Engineer: This antibody Fv covers a patch of helix, strand and loop on a 14.7 kDa ribonuclease H-like protein.

Target: MSKIISYSDGASRGNPGKAAIGIVLVGENKKTLREHSQTIGIATNNQAEYRAIIKALELAQDYTDDVECFLDSELIVKQLNREYKTKNLKLRELQRVVRQKEETFIRVTYKHVRRINPFIQRADELANLALDAL

Starting antibody, numbered sequentially along each chain: VH: EVKLVESGGGLVKPGGSLKLSCAASGFTFIQYYMSWVRQTADKRLEWVASISQDGKTYYSGSVKGRFTISRDIARNILYLQMSSLRSEDTAMYYCARGGTGGRILDYWGQGTLVTVSA VL: DVVVTQTPLSLPVSLGDQASISCRSSQSLLNSNGFTYLEWYLQKPGQSPKLLIYKVSNRYSGVPDRFSGSGSGTDFTLKISRVEAEDLGVYYCFQSLSDLGTFGGGTKLEIK

Predicted complex (target, then binder):
């Protein structure tokens, strides 16, 4: 069992608008293990961030039972860490799916990372490439 | 470093009450499923009670209605309020941390001894 | 209620032997998420129990590779390929499928 680091970003062109997600999975040696991008239809920025986390956990379960998830949204991190209540009904539904995915792991942690982080920038790039290909 | 330190054990007469505490450090307490597990003198282990991240509580049939699990999130303390104690409740009581995704107990404390004797 | 039954209750061995411990569940421990929730714990003399194997076959951090878990559905096995003195103690299986988890009765691994 090895710890995996996940960087995820959700992008939306409009809020709501055409949206996509980008995920980068990185090993403890900081080598990229997996990159993923996909479009997700119409979503708000926050909905896209949650869907990126859901997909990141789906991908990570093939590599590890201990995942550290980084994302650029302090709001979503605090909601996932139970520091903020999630009142929006659509976000609560997505959060419930995140909790379900957490059950396949021994440990899942969520941390905020600023946009200058190169792996978050890559996740953002992946999401935008998916949107550009439409 | 993850640490779980139980306290509050002791000698109590049948029918009595006792409150156990588990001081937790080294992790964000609310993000983990927390449990009490007890071990009798014959070394058998019995899960006693758990509290989920969302505050839902679960009890073994042997203690349901007599024991209450609770937590103080701000102070990182897990509690077990025991009432109507019986001789069969005599055991070493362990505080255990579940994983963030469930009921797999990845860290255990040292235990605190509860003796129920006339 | 899920019952897990562990055999043998006592397993005398010589150092260097292979050891095998069985755990049987009264019902399948397979979750709808595709994973099976059966753990093994080791309690060394004078210590608290420690997680050894989770979800049937995954070694917890720091657990030597001489420990292996296997099984599916209702039948599970813990094997120790070459027993060392530090492996002595009591082994417990535990089903973590339900919120009402249950332990097996324990297997004492001891020198004969």
């Amino acid at each position: 069992m090895s710890k995996i680091i996940s960087y995820s970003d959700g992008a939306s062109r409009g809020n709501p608008g055409k949206a996509a997600i980008g995920i980068v999975l990185v090993g403890e040696n900081k080598k990229t293990l997996r990159e993923h991008s996909q479009t997700i239809g119409i979503a708000t920025n926050n909905q896209a961030e949650y869907r990126a986390i859901i997909k990141a956990l789906e991908l990570a379960q093939d590599y590890t039972d201990d995942v550290e998830c980084f994302l650029d949204s302090e709001l979503i991190v605090k909601q996932l860490n139970r520091e903020y209540k999630t009142k929006n009904l659509k976000l609560r539904e997505l959060q419930r799916v995140v909790r379900q995915k957490e059950e396949t792991f021994i440990r899942v942690t969520y941390k905020h990372v600023r946009r200058i982080n190169p792996f978050i920038q890559r996740a953002d790039e992946l999401a935008n490439l998916a949107l550009d290909a439409l | 470093e993850v640490k779980l330190v139980e306290s509050g054990g002791g000698l109590v007469k049948p029918g009595g009450s006792l409150k156990l505490s588990c001081a937790a450090s080294g992790f964000t307490f609310i993000q983990y499923y927390m449990s009490w597990v007890r071990q009798t003198a014959d070394k058998r282990l019995e899960w006693v009670a758990s509290i989920s991240q969302d505050g839902k509580t679960y009890y073994s049939g042997s203690v349901k209605g007599r024991f209450t699990i609770s937590r103080d999130i701000a102070r990182n303390i897990l509690y077990l309020q025991m009432s109507s104690l019986r001789s069969e409740d005599t055991a070493m009581y362990y505080c255990a941390r579940g994983g963030t995704g469930g009921r797999i107990l990845d860290y255990w404390g040292q235990g605190t001894l509860v003796t129920v004797s006339a | 209620d899920v019952v897990v039954t562990q055999t043998p209750l006592s397993l005398p061995v010589s150092l260097g032997d292979q050891a095998s411990i069985s755990c049987r569940s009264s019902q399948s421990l397979l979750n709808s998420n595709g994973f099976t929730y059966l753990e093994w714990y080791l309690q060394k003399p004078g210590q608290s129990p420690k997680l050894l194997i989770y979800k049937v076959s995954n070694r917890y951090s720091g657990v030597p590779d001489r420990f292996s878990g296997s099984g599916s559905g209702t039948d599970f096995t813990l094997k120790i390929s070459r027993v060392e003195a530090e492996d002595l103690g009591v082994y417990y299986c535990f089903q973590s499928l339900s919120d009402l988890g249950t332990f097996g009765g324990g297997t004492k691994l001891e020198i004969k």

Analyst: All structures and outcomes here are computed, not measured. The heavy-chain CDR3 hydrogen-bonds to the backbone of target I106 and V108, while the other heavy-chain loops reach target N81, R82 and R107. Light-chain residues cover target D65, E103, T104 and I106.

Engineer: Would one expect light-chain F35V with G101L to bind less well than the start?

Analyst: No, better binding is expected, and both mutations are kept. In CDR1, the smaller valine still rests against target T104. Position 101, in CDR3, has no lasting target contact either way, so the contacts don't explain the gain.

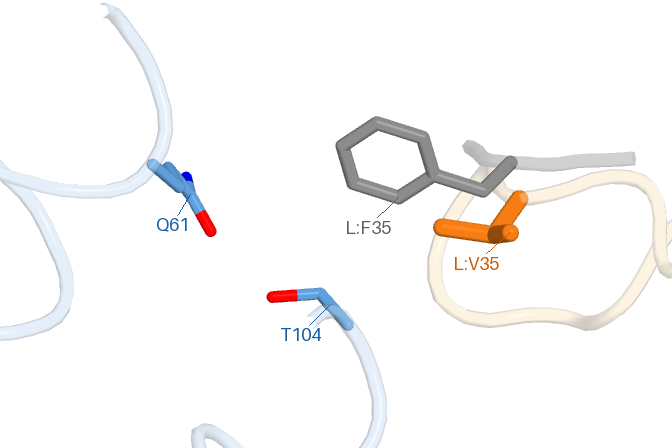
Light-chain F35V near target Q61 and T104, with the old side chain gray, the new orange and target residues blue. In every panel, a dashed line is a polar contact in that particular model; only those that persist from model to model count as bonds in the text.

Engineer: Does heavy-chain G102S with light-chain N58R leave binding unchanged?

Analyst: No, predicted binding rises, and both carry forward. The CDR3 glycine only grazes target F105, whereas serine hydrogen-bonds to its backbone. In CDR2, the long, positive arginine turns a marginal contact with target D65 into packing and a salt bridge. Either or both may be responsible.

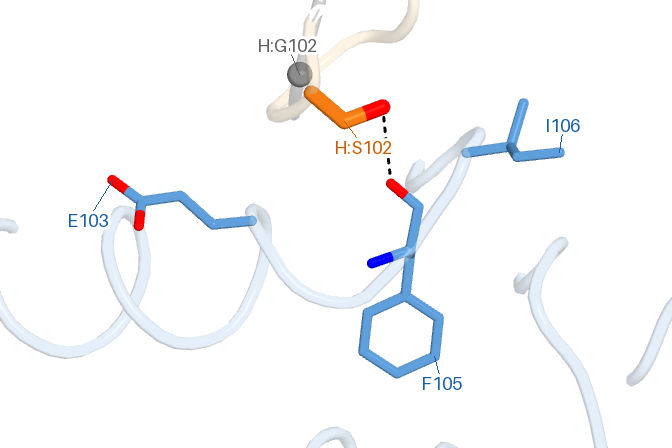
Heavy-chain G102S near target E103, F105 and I106.

Engineer: Is heavy-chain T100I with light-chain K55L better, worse or the same as the best design so far?

Analyst: Far worse in the prediction, with no reliable placement. Threonine hydrogen-bonds to the backbone of target I106 and V108; lysine pairs with target D65 and bonds to the T104 backbone. Hydrophobic replacements probably suit these polar sites poorly.

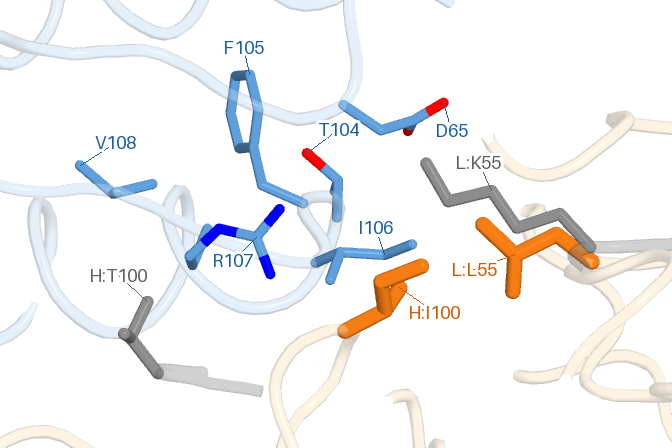
Heavy-chain T100I and light-chain K55L overlaid on the earlier pose, near target D65 and T104 through V108.

Engineer: Is heavy-chain G101N with light-chain Y37P harmful or helpful?

Analyst: Very harmful, the model suggests. Unlike the lightly touching glycine, asparagine packs against target E102 and bonds to the R99 backbone. But proline loses tyrosine's bond to the target E103 backbone, and heavy-chain S102 loses its bond too.

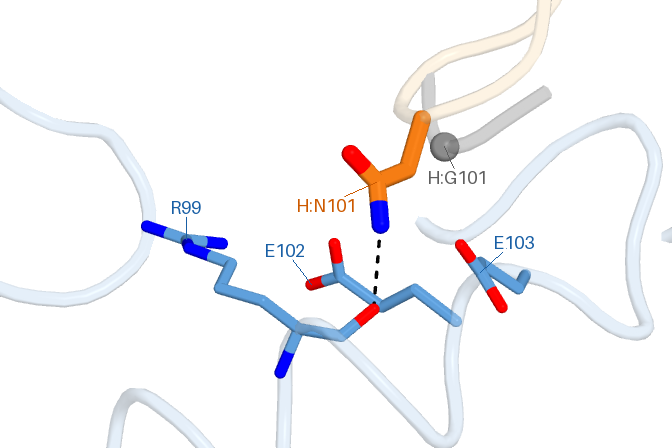
Heavy-chain G101N near target R99, E102 and E103.

Engineer: Does light-chain Y54G with R58E help or hurt?

Analyst: It hurts predicted binding greatly. Glycine removes a framework tyrosine that lies against target I106 and hydrogen-bonds to D65. Glutamate replaces a salt bridge to that same aspartate with likely repulsion.

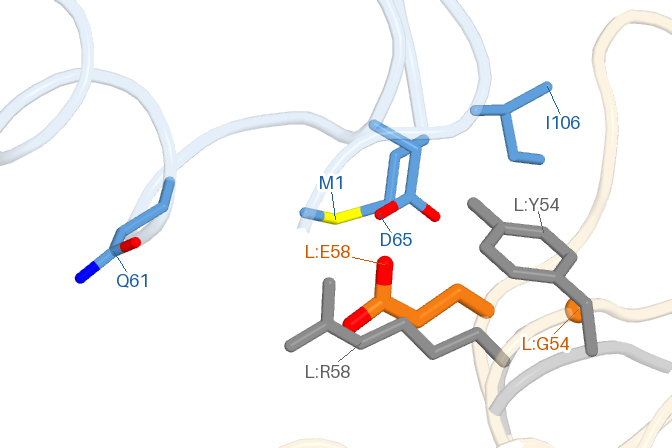
Light-chain Y54G and R58E near target M1, D65 and I106.

Engineer: Would one expect heavy-chain D54Y, R97Y and G101R to weaken binding?

Analyst: Yes, much weaker binding is expected, and the pose is uncertain. Removing R97 might ease repulsion from target R107, but D54Y removes the charge that pairs with target R82, and G101R may crowd CDR3.

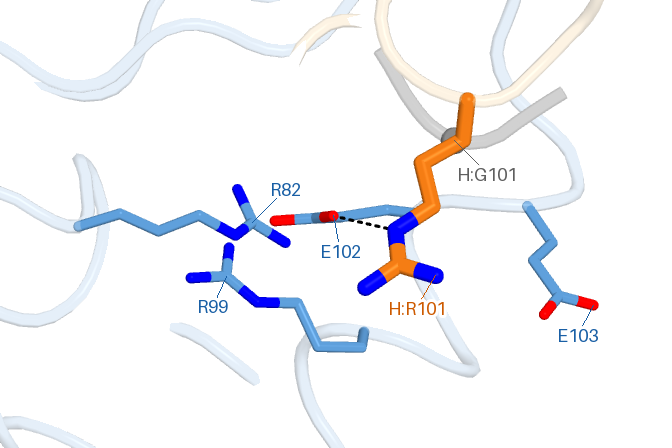
Heavy-chain G101R near target R82, R99, E102 and E103.

Engineer: Do light-chain Y37D, Y54L and R59G leave binding unchanged?

Analyst: No, modelled binding falls. Leucine preserves packing against target D65 and I106, but both tyrosines' hydrogen bonds, to target D65 and the E103 backbone, disappear. Position 59 skims target M1 either way. Packing alone may not suffice here.

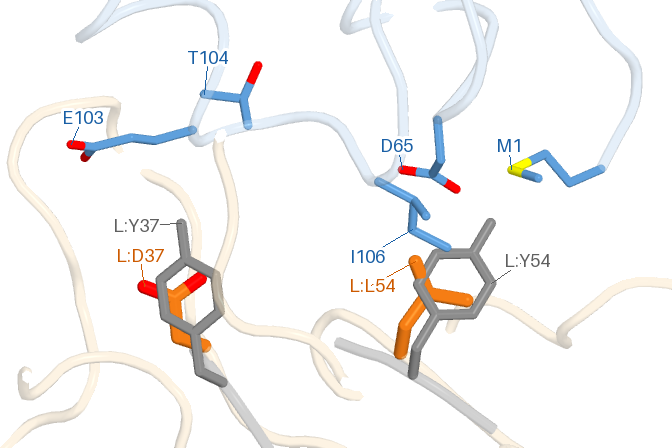
Light-chain Y54L and Y37D near target D65, E103 and I106.

Engineer: Is heavy-chain S102A with light-chain K55H better, worse or the same?

Analyst: Worse, as computed. Alanine lacks serine's hydroxyl and loses the target F105 backbone bond. Histidine, shorter than lysine and mostly neutral, only brushes target D65 and T104, giving up a salt bridge and a hydrogen bond.

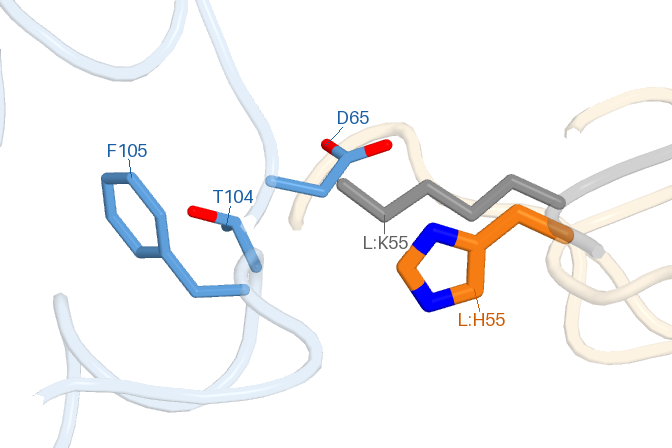
Light-chain K55H near target D65, T104 and F105.

Engineer: Is heavy-chain T100N with S102H harmful or helpful?

Analyst: Harmful, by the prediction. Asparagine keeps threonine's hydrogen bonds and adds packing against target V108, but histidine loses hold of target F105. That points toward S102H, though this step doesn't isolate it.

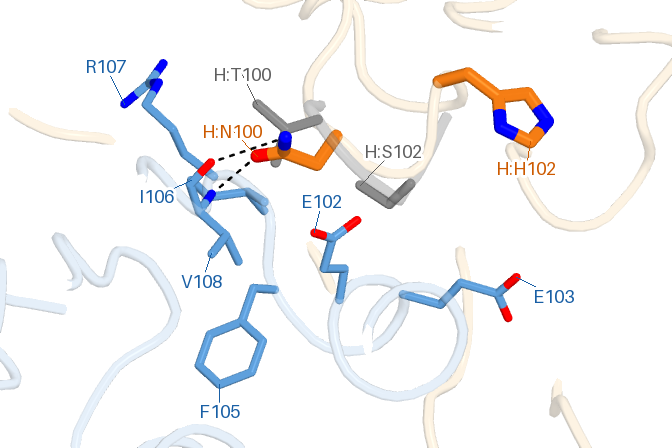
Heavy-chain T100N and S102H near target F105 through V108.

Engineer: Do heavy-chain T28S and K56N with light-chain D99P help or hurt?

Analyst: They help in the model, and all three join the best design so far. None of these loop positions touches the target consistently, before or after. Heavy-chain Q31 gains a hydrogen bond to target R82, while heavy-chain D106 loses packing against target I106, so the benefit may be indirect.

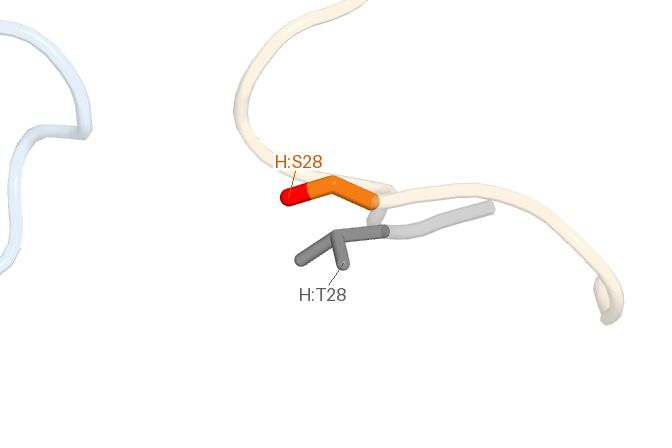
Heavy-chain T28S, with no target residue close enough to draw.

Engineer: Would one expect light-chain Y37L with Y60W to bind less well?

Analyst: Yes, weaker binding is expected. Leucine cannot supply tyrosine's bond to the target E103 backbone. In CDR2, tryptophan lies against target I106 instead of M1, and heavy-chain D106 loses its salt bridge with target R107.

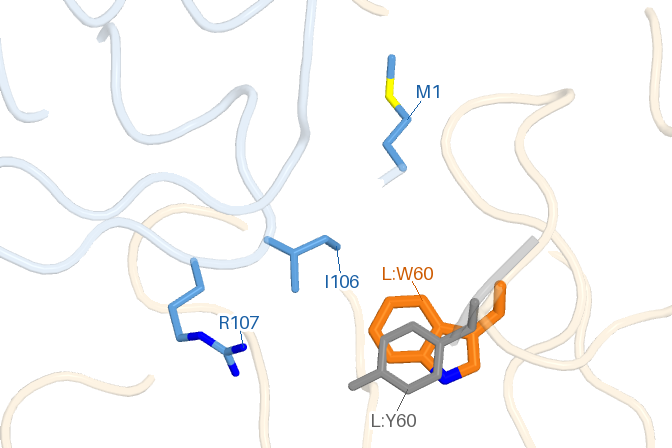
Light-chain Y60W near target M1, I106 and R107.

Engineer: Does heavy-chain G101P with light-chain Y60D leave binding unchanged?

Analyst: No, predicted binding drops sharply. Proline presses against target E102 and E103, while aspartate loses contact with target M1. Heavy-chain S102 switches its bond from target F105 to I106, and heavy-chain T100 stops packing against target R107. Rigid proline may be reshaping the loop.

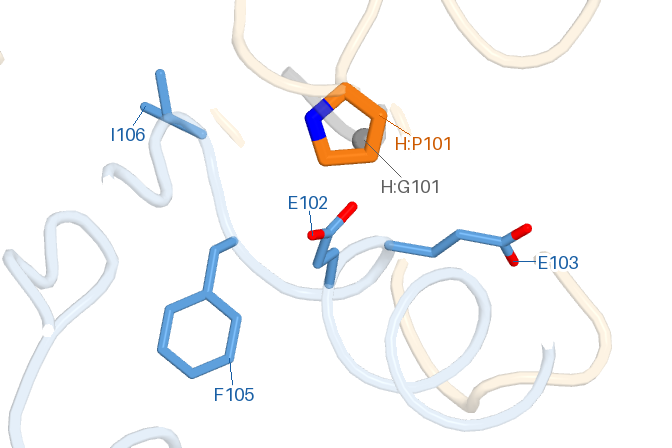
Heavy-chain G101P near target E102, E103, F105 and I106.

Engineer: Is the heavy-chain Q53W, D54Q and S102K variant better, worse or the same?

Analyst: Far worse, as modelled, with no dependable pose. In CDR2, Q53 ordinarily packs against target R82 and D54 pairs with its charge. Added bulk, lost charge and the missing serine hydroxyl could each contribute.

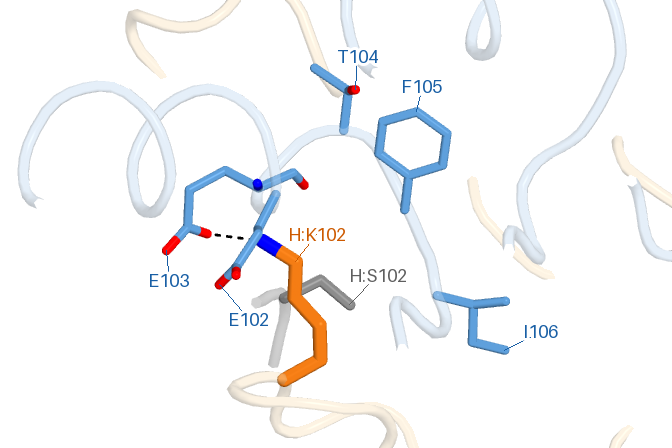
Heavy-chain S102K near target E102 through I106.

Engineer: Is heavy-chain Q53R with G101D harmful or helpful?

Analyst: Apparently very harmful, and the model cannot place the antibody confidently. On the earlier pose, arginine would sit near target R82 and aspartate near target E102 and E103, so repulsion is plausible at both sites.

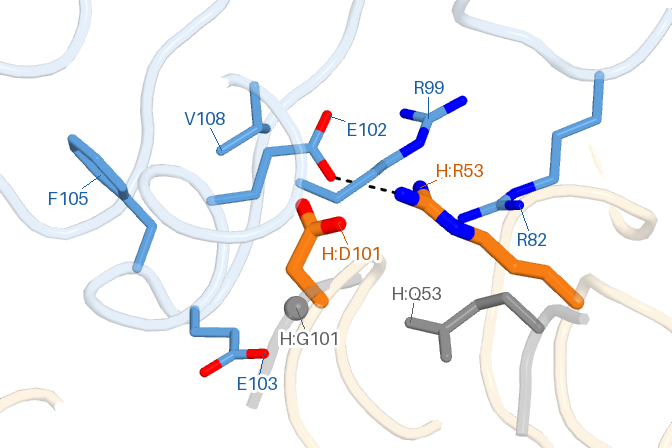
Heavy-chain G101D and Q53R near target R82, E102 and E103.

Engineer: Do heavy-chain T57I and R103K with light-chain S98T help or hurt?

Analyst: Neither; predicted binding is about the same, and they aren't kept. That fits loop positions where neither the old nor the new residues engage the target steadily.

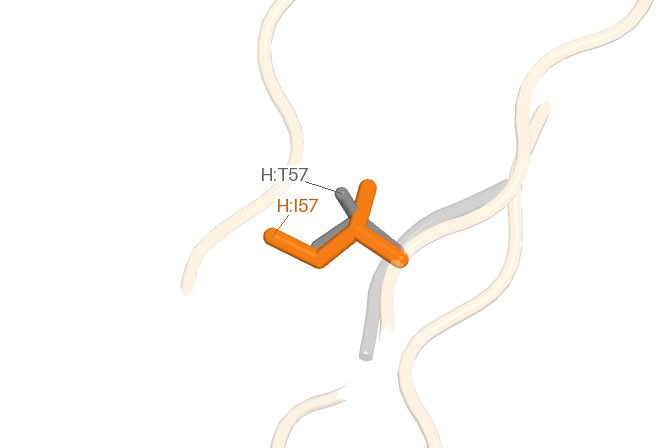
Heavy-chain T57I, with no target residue near enough to show.

Engineer: Would one expect heavy-chain I30F and T100L with light-chain Y54S to weaken binding?

Analyst: Yes, far weaker binding is expected, with no trustworthy pose. Phenylalanine may fit less well than isoleucine against target R82. Leucine lacks threonine's hydroxyl beside target V108, and serine lacks the ring that covers target M1, D65 and I106. Their effects can't be separated.

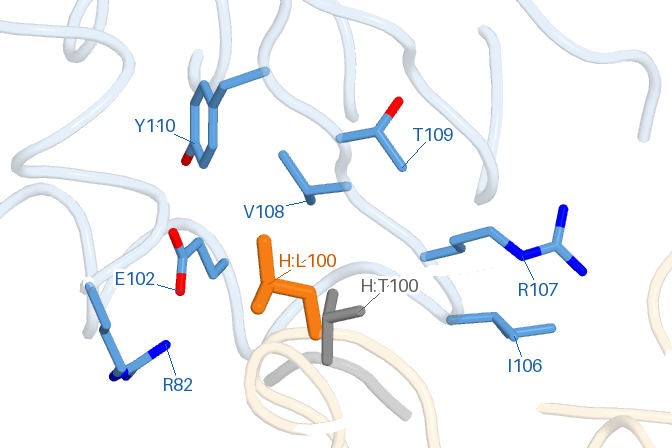
Heavy-chain T100L near target I106, R107 and V108.

Engineer: Which design comes out best overall?

Analyst: The one with heavy-chain T28S, K56N and G102S and light-chain F35V, N58R, D99P and G101L. It is predicted to bind far better than the start, with a confidently modelled interface.

Its sequence: VH: EVKLVESGGGLVKPGGSLKLSCAASGFSFIQYYMSWVRQTADKRLEWVASISQDGNTYYSGSVKGRFTISRDIARNILYLQMSSLRSEDTAMYYCARGGTGSRILDYWGQGTLVTVSA VL: DVVVTQTPLSLPVSLGDQASISCRSSQSLLNSNGVTYLEWYLQKPGQSPKLLIYKVSRRYSGVPDRFSGSGSGTDFTLKISRVEAEDLGVYYCFQSLSPLLTFGGGTKLEIK

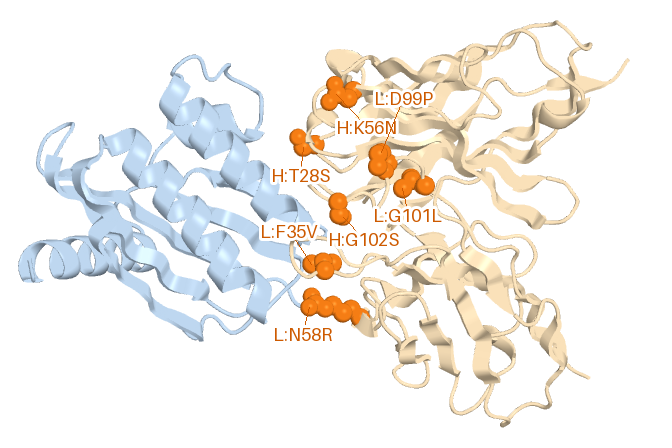
The whole final complex, with the target pale blue, the binder pale orange and changed side chains as orange spheres.

Engineer: What does this target want from a binder?

Analyst: The predictions favor hydrogen bonds to its exposed backbone from E103 to V108, supplied by small polar heavy-chain T100 and S102 and by light-chain Y37 and K55. They also favor complementary charges: light-chain K55 and R58 at target D65, heavy-chain D54 at target R82, and heavy-chain D106 at target R107. Light-chain Y54 and Y60 add aromatic packing, and hydrophobic heavy-chain I104 covers target I106.

They disfavor removing those polar partners or placing like charges together. Glycine looks safest at heavy-chain 101, since every variant replacing it fares far worse, even when it gains contacts. Each step combines mutations, so these preferences for single positions remain inferences.